Scientist: The target is a helix-turn-helix transcriptional regulator from Armatimonadota, possibly just one domain of it: MQEAFSRLKWILERQGLTTADLVRRVSEQGDRVNAKSLYRLADPEEPLEKVDMRVIGAVCQALGVGLGDLLTFDEPEIIEQFAAPKQARMDALMARHNGAGPPLSAAEMTELEALVEEAEAVARGNARRLANRRRRLQRGAKRPTPRPEGT

The starting minibinder is: MEDQKISVTVNGKTYTFSEEELFKKLGDKNPTFSKKTFDYAKGYKTFEEVQKALEKAKKEGNRDARINLFNFLQNLQRAANIAYEEELEKEEKQ

Here is the predicted structure of the unmutated complex.
């Protein structure tokens, strides 16, 4: 069984828009679309089970993208990346903390702890996303095999 | 005394590292890893055991243990990723 996914989150990010910006654009073009439908469509982790093509059309028009840009059967890699500048800063502070340079000031130690907390949150979210994917695949494996066509 | 080894799994393959193997794998390319970092993980045998120790340190408010155990987990994952990539490159050189 193949599931469909929305690429809307990444399209908005590439265009520098929020979901609220999208809601505003859709409303301004005269389309009557429930804002909750747009927020749900912007969730890349939820497979699409039921799709209102009027919502899809309004989004494609508002963002200037095609249907194939917005929807995919390729399960997205929902691994959030810790920002590279933050990783580099954390690595530099950690190296000093471990003795490869001058000791950290109190302010730098607080900064390091905050960076570690942010990185832990990203890793925890990713672990949850991977566990959810594994659970979905296991449910698919336990479902009865579809009956062959023509028998 | 004994050789301390810690295991981690990448793409279904389990990698086990001693302290020496971790330093060799991470080398000068990863200055954040040190003997101090490894000492926080001594006594644990798997990535998951170190994760549990990290959660305990967080609950107890033990700042140094929290920071160093997290740093260890990041570096263990980096070392395993490097080992995995090296195996892929070997297979391509046939």
């Amino acid at each position: 069984m193949q599931e469909a996914f929305s690429r809307l989150k990444w399209i908005l990010e590439r265009q520098g828009l929020t979901t609220a910006d999208l809601v505003r654009r859709v409303s301004e073009q005269g389309d009557r679309v429930n804002a909750k439908s747009l927020y749900r469509l912007a969730d890349p982790e939820e497979p699409l089970e039921k799709v209102d093509m009027r919502v899809i059309g309004a989004v494609c028009q508002a963002l200037g993208v095609g249907l194939g840009d917005l929807l995919t059967f390729d399960e997205p890699e929902i691994i959030e990346q810790f920002a590279a500048p933050k990783q580099a800063r954390m690595d530099a502070l950690m190296a000093r903390h471990n003795g490869a340079g001058p000791p950290l000031s109190a302010a730098e130690m607080t900064e390091l702890e905050a960076l570690v907390e942010e990185a832990e949150a990203v890793a925890r979210g990713n672990a949850r996303r991977l566990a959810n994917r594994r659970r979905r695949l296991q449910r698919g494996a336990k479902r009865p095999t579809p009956r062959p066509e023509g028998t | 005394m004994e050789d301390q080894k810690i295991s981690v799994t990448v793409n279904g393959k389990t990698y086990t590292f001693s302290e020496e193997e971790l330093f060799k794998k991470l080398g000068d390319k990863n200055p954040t890893f040190s003997k101090k970092t490894f000492d926080y993980a001594k006594g644990y045998k798997t990535f998951e055991e170190v994760q549990k120790a990290l959660e305990k340190a967080k609950k107890e408010g033990n700042r140094d243990a929290r920071i160093n155990l997290f740093n260890f987990l990041q570096n263990l994952q980096r070392a395993a990723n490097i080992a995995y990539e090296e195996e892929l490159e070997k297979e391509e050189k046939q």

Colleague: All structures and binding outcomes here are computer predictions, not measurements.

Scientist: What happens with p.Lys36Arg, in the binder's second helix?

Colleague: Lys36 only grazes target His97 and Asn98. The swap scores level with the start, which remains the incumbent. Arginine adds a hydrogen bond to the His97 backbone, to no evident benefit.

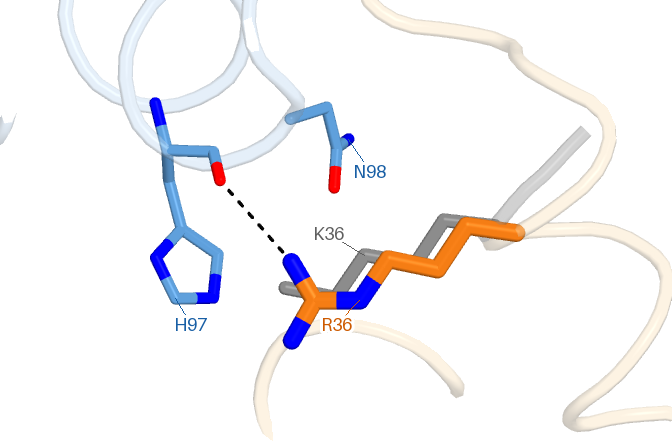
The p.Lys36Arg swap, with the old side chain gray, the new one orange, and target His97 and Asn98 blue. Dashes in these pictures mark polar contacts in a single prediction; the description keeps to bonds found in a majority of the models.

Scientist: And p.Thr32Ile + p.Lys58Val + p.Asp64Gly?

Colleague: Loop residue Thr32 rests on target Asp91 and Met94, its backbone bonding to Asn98. Lys58, in helix 3, pairs with target Glu120 but lies near the positive Arg124. Asp64, in helix 4, brushes target His97 and Met109. The modelled interaction is about unchanged. Ile32 keeps the backbone bond and meets target Ala95, Val58 hardly reaches Glu120, and Gly64 has no lasting contact. Losing both attraction and repulsion at 58 may even out.

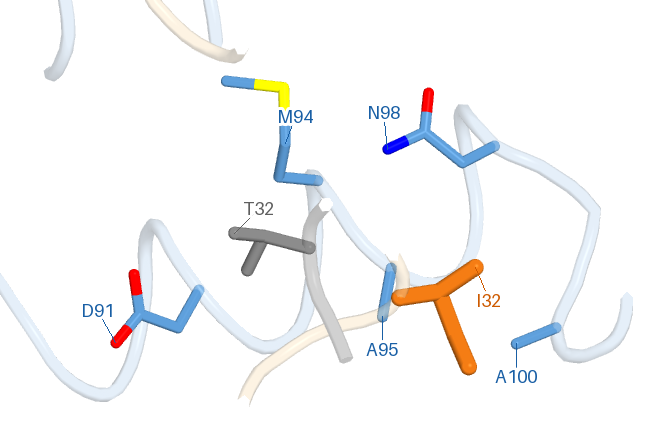
The p.Thr32Ile swap near target Asp91, Met94, Ala95 and Asn98.

Scientist: What about p.Lys36Ser + p.Thr37Asn + p.Asn71Ser?

Colleague: Beside the lightly engaged Lys36, Thr37 hydrogen-bonds to target Asn98, while Asn71 in helix 4 lies against target Met94. This step also ties with the incumbent. Ser36 loses touch, but the other replacements preserve their contacts, which may explain the tolerance.

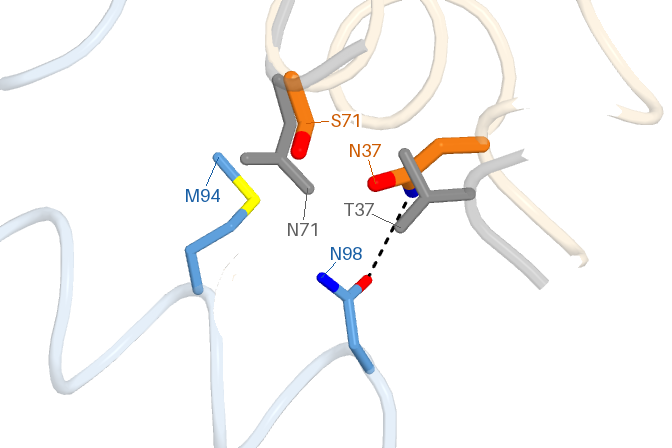
The p.Asn71Ser and p.Thr37Asn swaps with target Met94 and Asn98.

Scientist: How does p.Arg66Tyr fare?

Colleague: Arg66, in helix 4, forms a salt bridge with target Glu120. The variant scores far above the start and becomes the incumbent. Tyrosine covers target Val116, Glu117 and Glu120 and hydrogen-bonds to Glu120, while binder Ile67 now reaches Val116. The ring probably supplies broad packing while retaining a polar link.

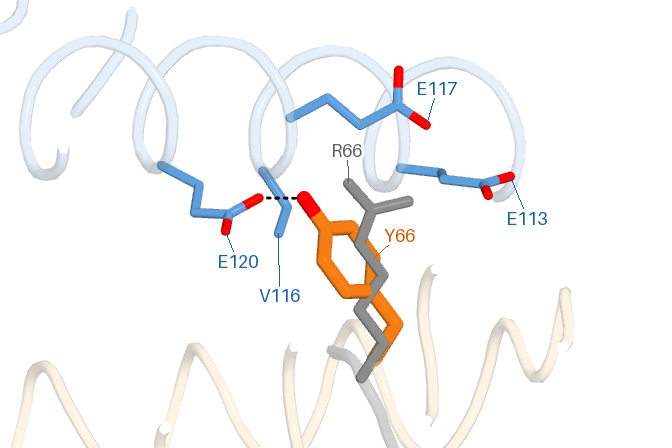
The p.Arg66Tyr swap facing target Val116, Glu117 and Glu120.

Scientist: From there, what does p.Leu54Ile + p.Tyr66His + p.Ile67Lys do?

Colleague: Leu54, in helix 3, touches target Glu120, Tyr66 holds the patch just described, and Ile67 nestles among target Met94, Leu112, Glu113 and Val116. The modelled interaction gets much weaker, and the binder cannot be placed reliably. Putting a charged lysine in a largely hydrophobic site is a plausible cause, though no swap is isolated.

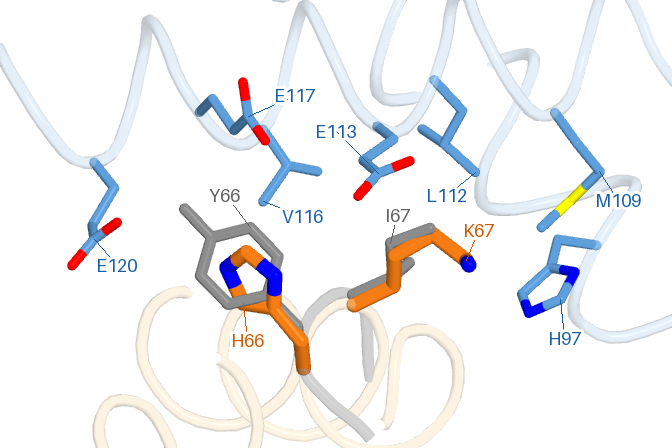
The p.Ile67Lys and p.Tyr66His swaps overlaid on the earlier pose, near target Leu112, Glu113, Val116 and Glu120.

Scientist: And p.Tyr66Arg + p.Asn75Gln + p.Glu92Ala?

Colleague: Of these helix 4 residues, only Tyr66 steadily engages the target, around Val116 and Glu120. The step scores below the incumbent. Arg66 regains its salt bridge, binder Ile67 loses target Val116, and Gln75 and Ala92 stay unengaged. Removing the tyrosine is the likely cost, mirroring the earlier gain.

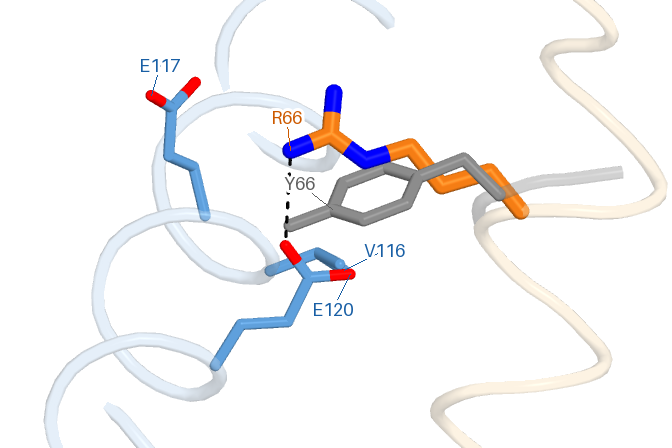
The p.Tyr66Arg swap beside target Val116, Glu117 and Glu120.

Scientist: What comes of p.Arg63Met?

Colleague: Arg63, early in helix 4, lies against target Met109 and Glu113, forming a salt bridge with the latter. The modelled interaction holds about steady, so arginine stays. Methionine contacts target Glu113 and Glu117, and that packing may offset the lost charge pair.

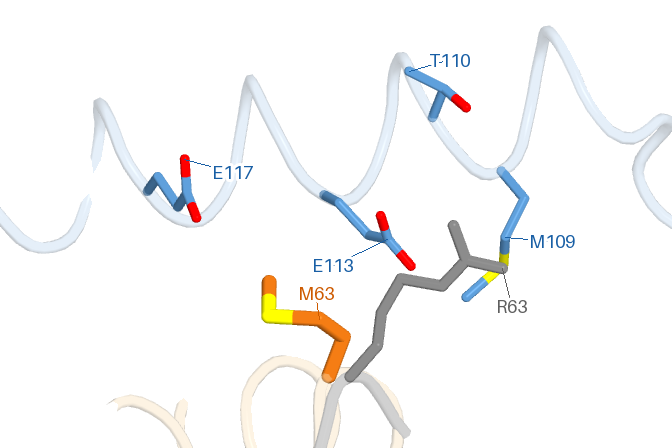
The p.Arg63Met swap with target Met109, Glu113 and Glu117.

Scientist: How about p.Phe70Leu?

Colleague: Phe70, also in helix 4, sits against target Met90, Val116, Ala119 and Glu120. The swap scores above the incumbent and is kept. Leucine contacts target Val116, Glu117 and Glu120, and the binder shifts. Its Asn11 meets target Ala131, its Lys36 settles on Asn98, and its Arg63 hydrogen-bonds to Thr110. Binder Thr32 gives up its backbone bond, and Lys58 leaves both charged neighbours. The smaller side chain may allow better overall seating.

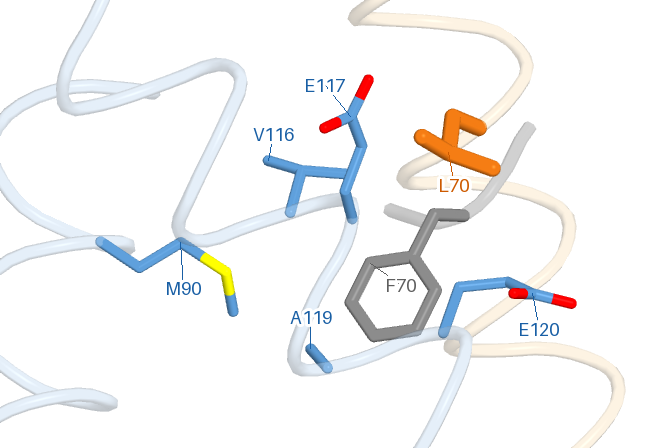
The p.Phe70Leu swap among target Met90, Val116, Glu117, Ala119 and Glu120.

Scientist: And p.Leu70Asp at the same position?

Colleague: Leu70 rests on target Val116, Glu117 and Glu120. With aspartate, the modelled interaction gets far weaker. No trustworthy pose emerges, but a carboxylate would presumably repel the glutamates and cover the valine poorly.

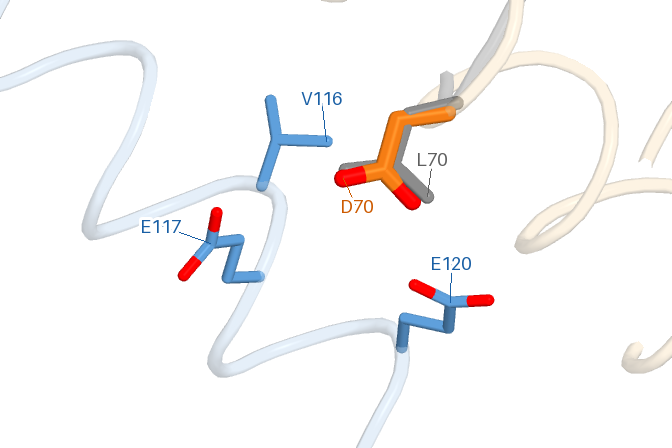
The p.Leu70Asp swap near target Val116, Glu117 and Glu120.

Scientist: What does p.Thr37Asn + p.Asp64Ile + p.Asn68Asp give?

Colleague: Thr37 now skims target Met94 and Asn98. In helix 4, Asp64 touches and hydrogen-bonds to target His97, and Asn68 bonds to target Asn98. The modelled interaction gets stronger, and all three swaps join the incumbent. Ile64 lies against His97, Asp68 takes over hydrogen bonding to it, and Asn37 has no steady partner. Binder Asn11 gains a bond to the target's Ala127 backbone and Tyr66 gains packing against Glu117, while Ile67 leaves Met94. Dividing packing and bonding around His97 between separate residues may help, but the credit belongs to the set.

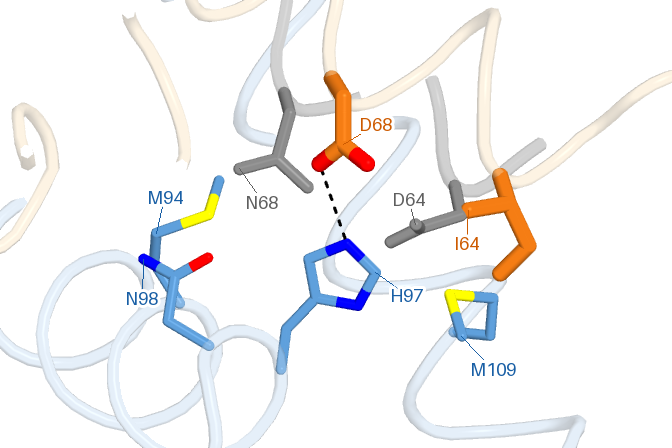
The p.Asp64Ile and p.Asn68Asp swaps around target His97 and Asn98.

Scientist: What about p.Pro31Asp + p.Arg63Leu + p.Glu91Gln?

Colleague: Loop residue Pro31 touches target Asp91, Arg63 engages target Met109, Thr110 and Glu113, and binder Glu91, late in helix 4, pairs with target Arg134. This scores far below the incumbent, with no dependable placement. The swaps remove salt-bridging charges and may set an acid against target Asp91; any of these could contribute.

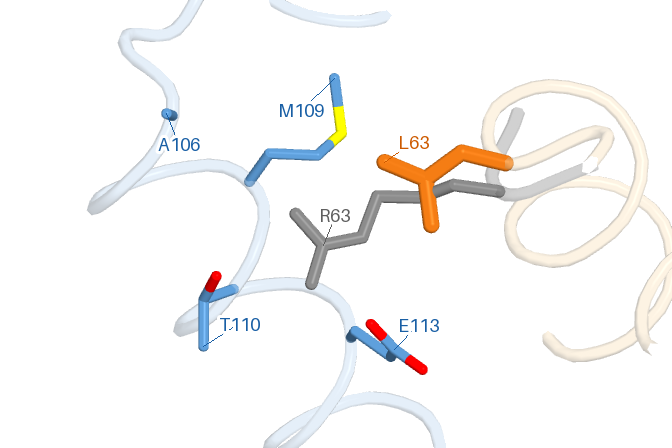
The p.Arg63Leu swap overlaid on the earlier pose, with target Met109, Thr110 and Glu113.

Scientist: How does p.Ser34Asn + p.Leu70Val + p.Tyr84Ser compare?

Colleague: Ser34, in a loop, brushes target Asn98, and Leu70 covers target Val116, Glu117 and Glu120. Tyr84, in helix 4, lies across target Leu130 and Arg134, hydrogen-bonding to the arginine. The modelled interaction becomes much weaker. Asn34 rests on Asn98, but Val70 misses Glu117 and Ser84 loses contact. The binder shifts, its Pro31 and Thr32 making backbone bonds to Asn98 while its Asn11 lets go. Shorter side chains at 70 and 84 probably cost packing, in unknown shares.

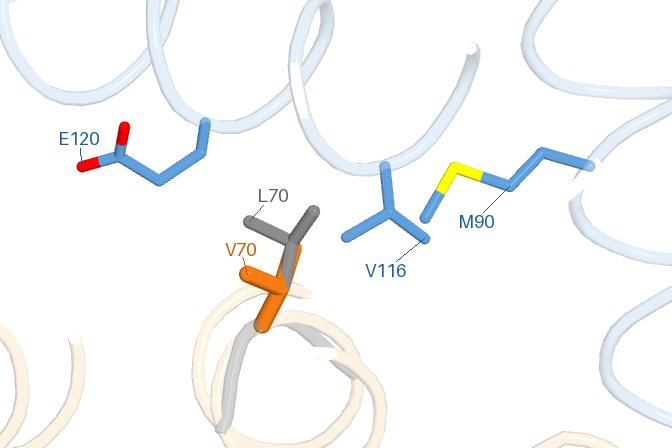
The p.Leu70Val swap near target Met90, Val116 and Glu120, with the old binder overlaid on the new pose.

Scientist: And p.Gln74Trp + p.Glu91Asp + p.Glu92Tyr?

Colleague: Along helix 4, Gln74 contacts target Ala119 and Glu120, Glu91 pairs with target Arg134, and Glu92 now pairs with target Arg133 and touches Leu137. The result is roughly a tie, so the incumbent stands. Trp74 adds target Met90, Asp91 keeps the salt bridge, and Tyr92 trades its charge pair for packing and a hydrogen bond with target Gln138. Binder Leu88 also reaches Leu137. The contacts don't explain why the extra packing brings no gain.

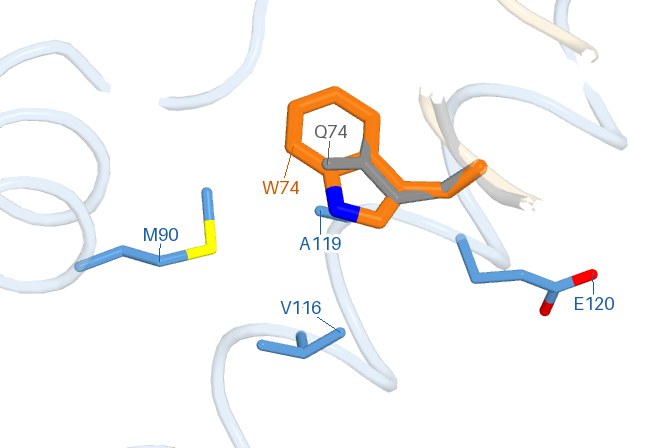
The p.Gln74Trp swap with target Met90, Ala119 and Glu120.

Scientist: What happens with p.Arg63Ile?

Colleague: Arg63 lies on target Met109, hydrogen-bonds to Thr110 and pairs with Glu113. The swap scores far below the incumbent. Isoleucine still touches Met109 and Glu113, and binder Ile67 regains target Met94, but the polar links are gone. Methionine's earlier tie suggests that charge isn't everything: arginine may matter more in the shifted pose, or a short, branched side chain may fit less well than a long, flexible one.

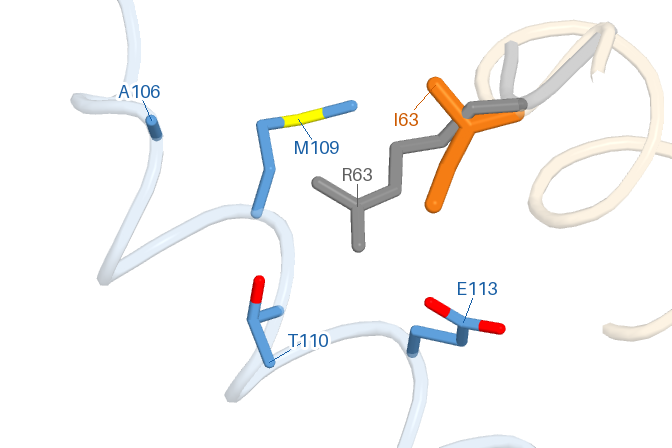
The p.Arg63Ile swap beside target Met109, Thr110 and Glu113.

Scientist: How about p.Pro31His + p.Arg63Leu + p.Asn81Met?

Colleague: Pro31 meets target Asp91, and Arg63 has those same partners. Asn81, in helix 4, hydrogen-bonds to the backbone of target Ala123 and contacts Ala127 and Leu130. The modelled interaction gets far weaker, leaving the pose uncertain. Leucine at 63 again falls under suspicion, though methionine cannot reproduce Asn81's bond and histidine may disturb the loop.

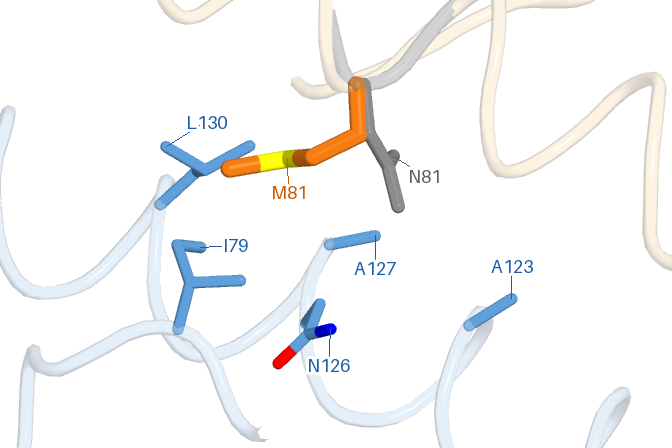
The p.Asn81Met swap overlaid on the earlier pose, near target Ala123, Ala127 and Leu130.

Scientist: And p.Glu92Pro?

Colleague: Glu92 pairs with target Arg133 and leans on Leu137. Proline scores far below the incumbent, with no reliable pose. Since the step containing tyrosine here tolerates losing the salt bridge, distortion of the helix end is a likelier cause than lost charge.

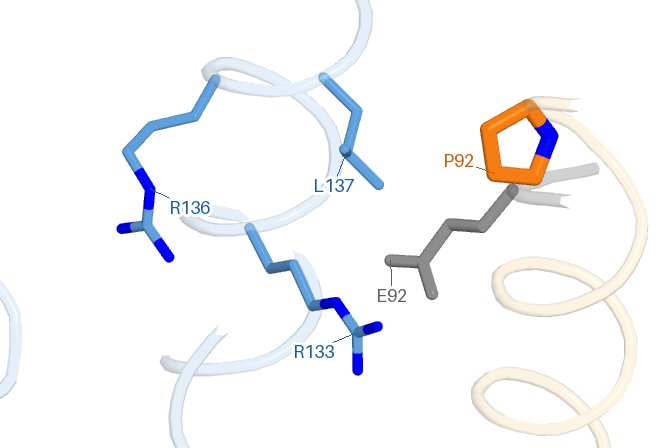
The p.Glu92Pro swap with target Arg133, Arg136 and Leu137.

Scientist: Which design comes out best overall?

Colleague: The one carrying p.Thr37Asn + p.Asp64Ile + p.Arg66Tyr + p.Asn68Asp + p.Phe70Leu. It scores far above the start and has a confidently predicted interface. Its sequence is: MEDQKISVTVNGKTYTFSEEELFKKLGDKNPTFSKKNFDYAKGYKTFEEVQKALEKAKKEGNRIAYIDLLNFLQNLQRAANIAYEEELEKEEKQ

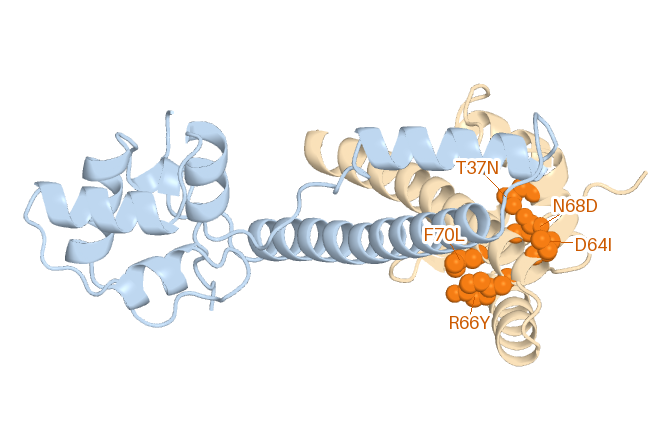
The final complex, with the target pale blue, the binder pale orange, and side chains that differ from the start as orange spheres.

Scientist: So what does this target want from a binder?

Colleague: The predictions favor an interface carried mainly by binder helix 4. The clearest gains come from tyrosine at 66, which ends up against target Glu113 and hydrogen-bonded to Glu117, and leucine at 70, over target Val116. Arginine suits 63, linking to target Thr110 and Glu113.

Combined swaps give less certain support to hydrophobic Ile67 near target Leu112, Ile64 and Asp68 around target His97, Asn81 at the target backbone, and Tyr84 against target Leu130 and Arg134. Acids at binder positions 85, 91 and 92 complement target Arg133 and Arg134, although the charge at 92 appears dispensable.

The predictions disfavor aspartate at 70, isoleucine at 63 and proline at 92, and more tentatively lysine at 67, leucine at 63, and shrinking 70 and 84 together. Extra contacts alone do not ensure a stronger modelled interaction.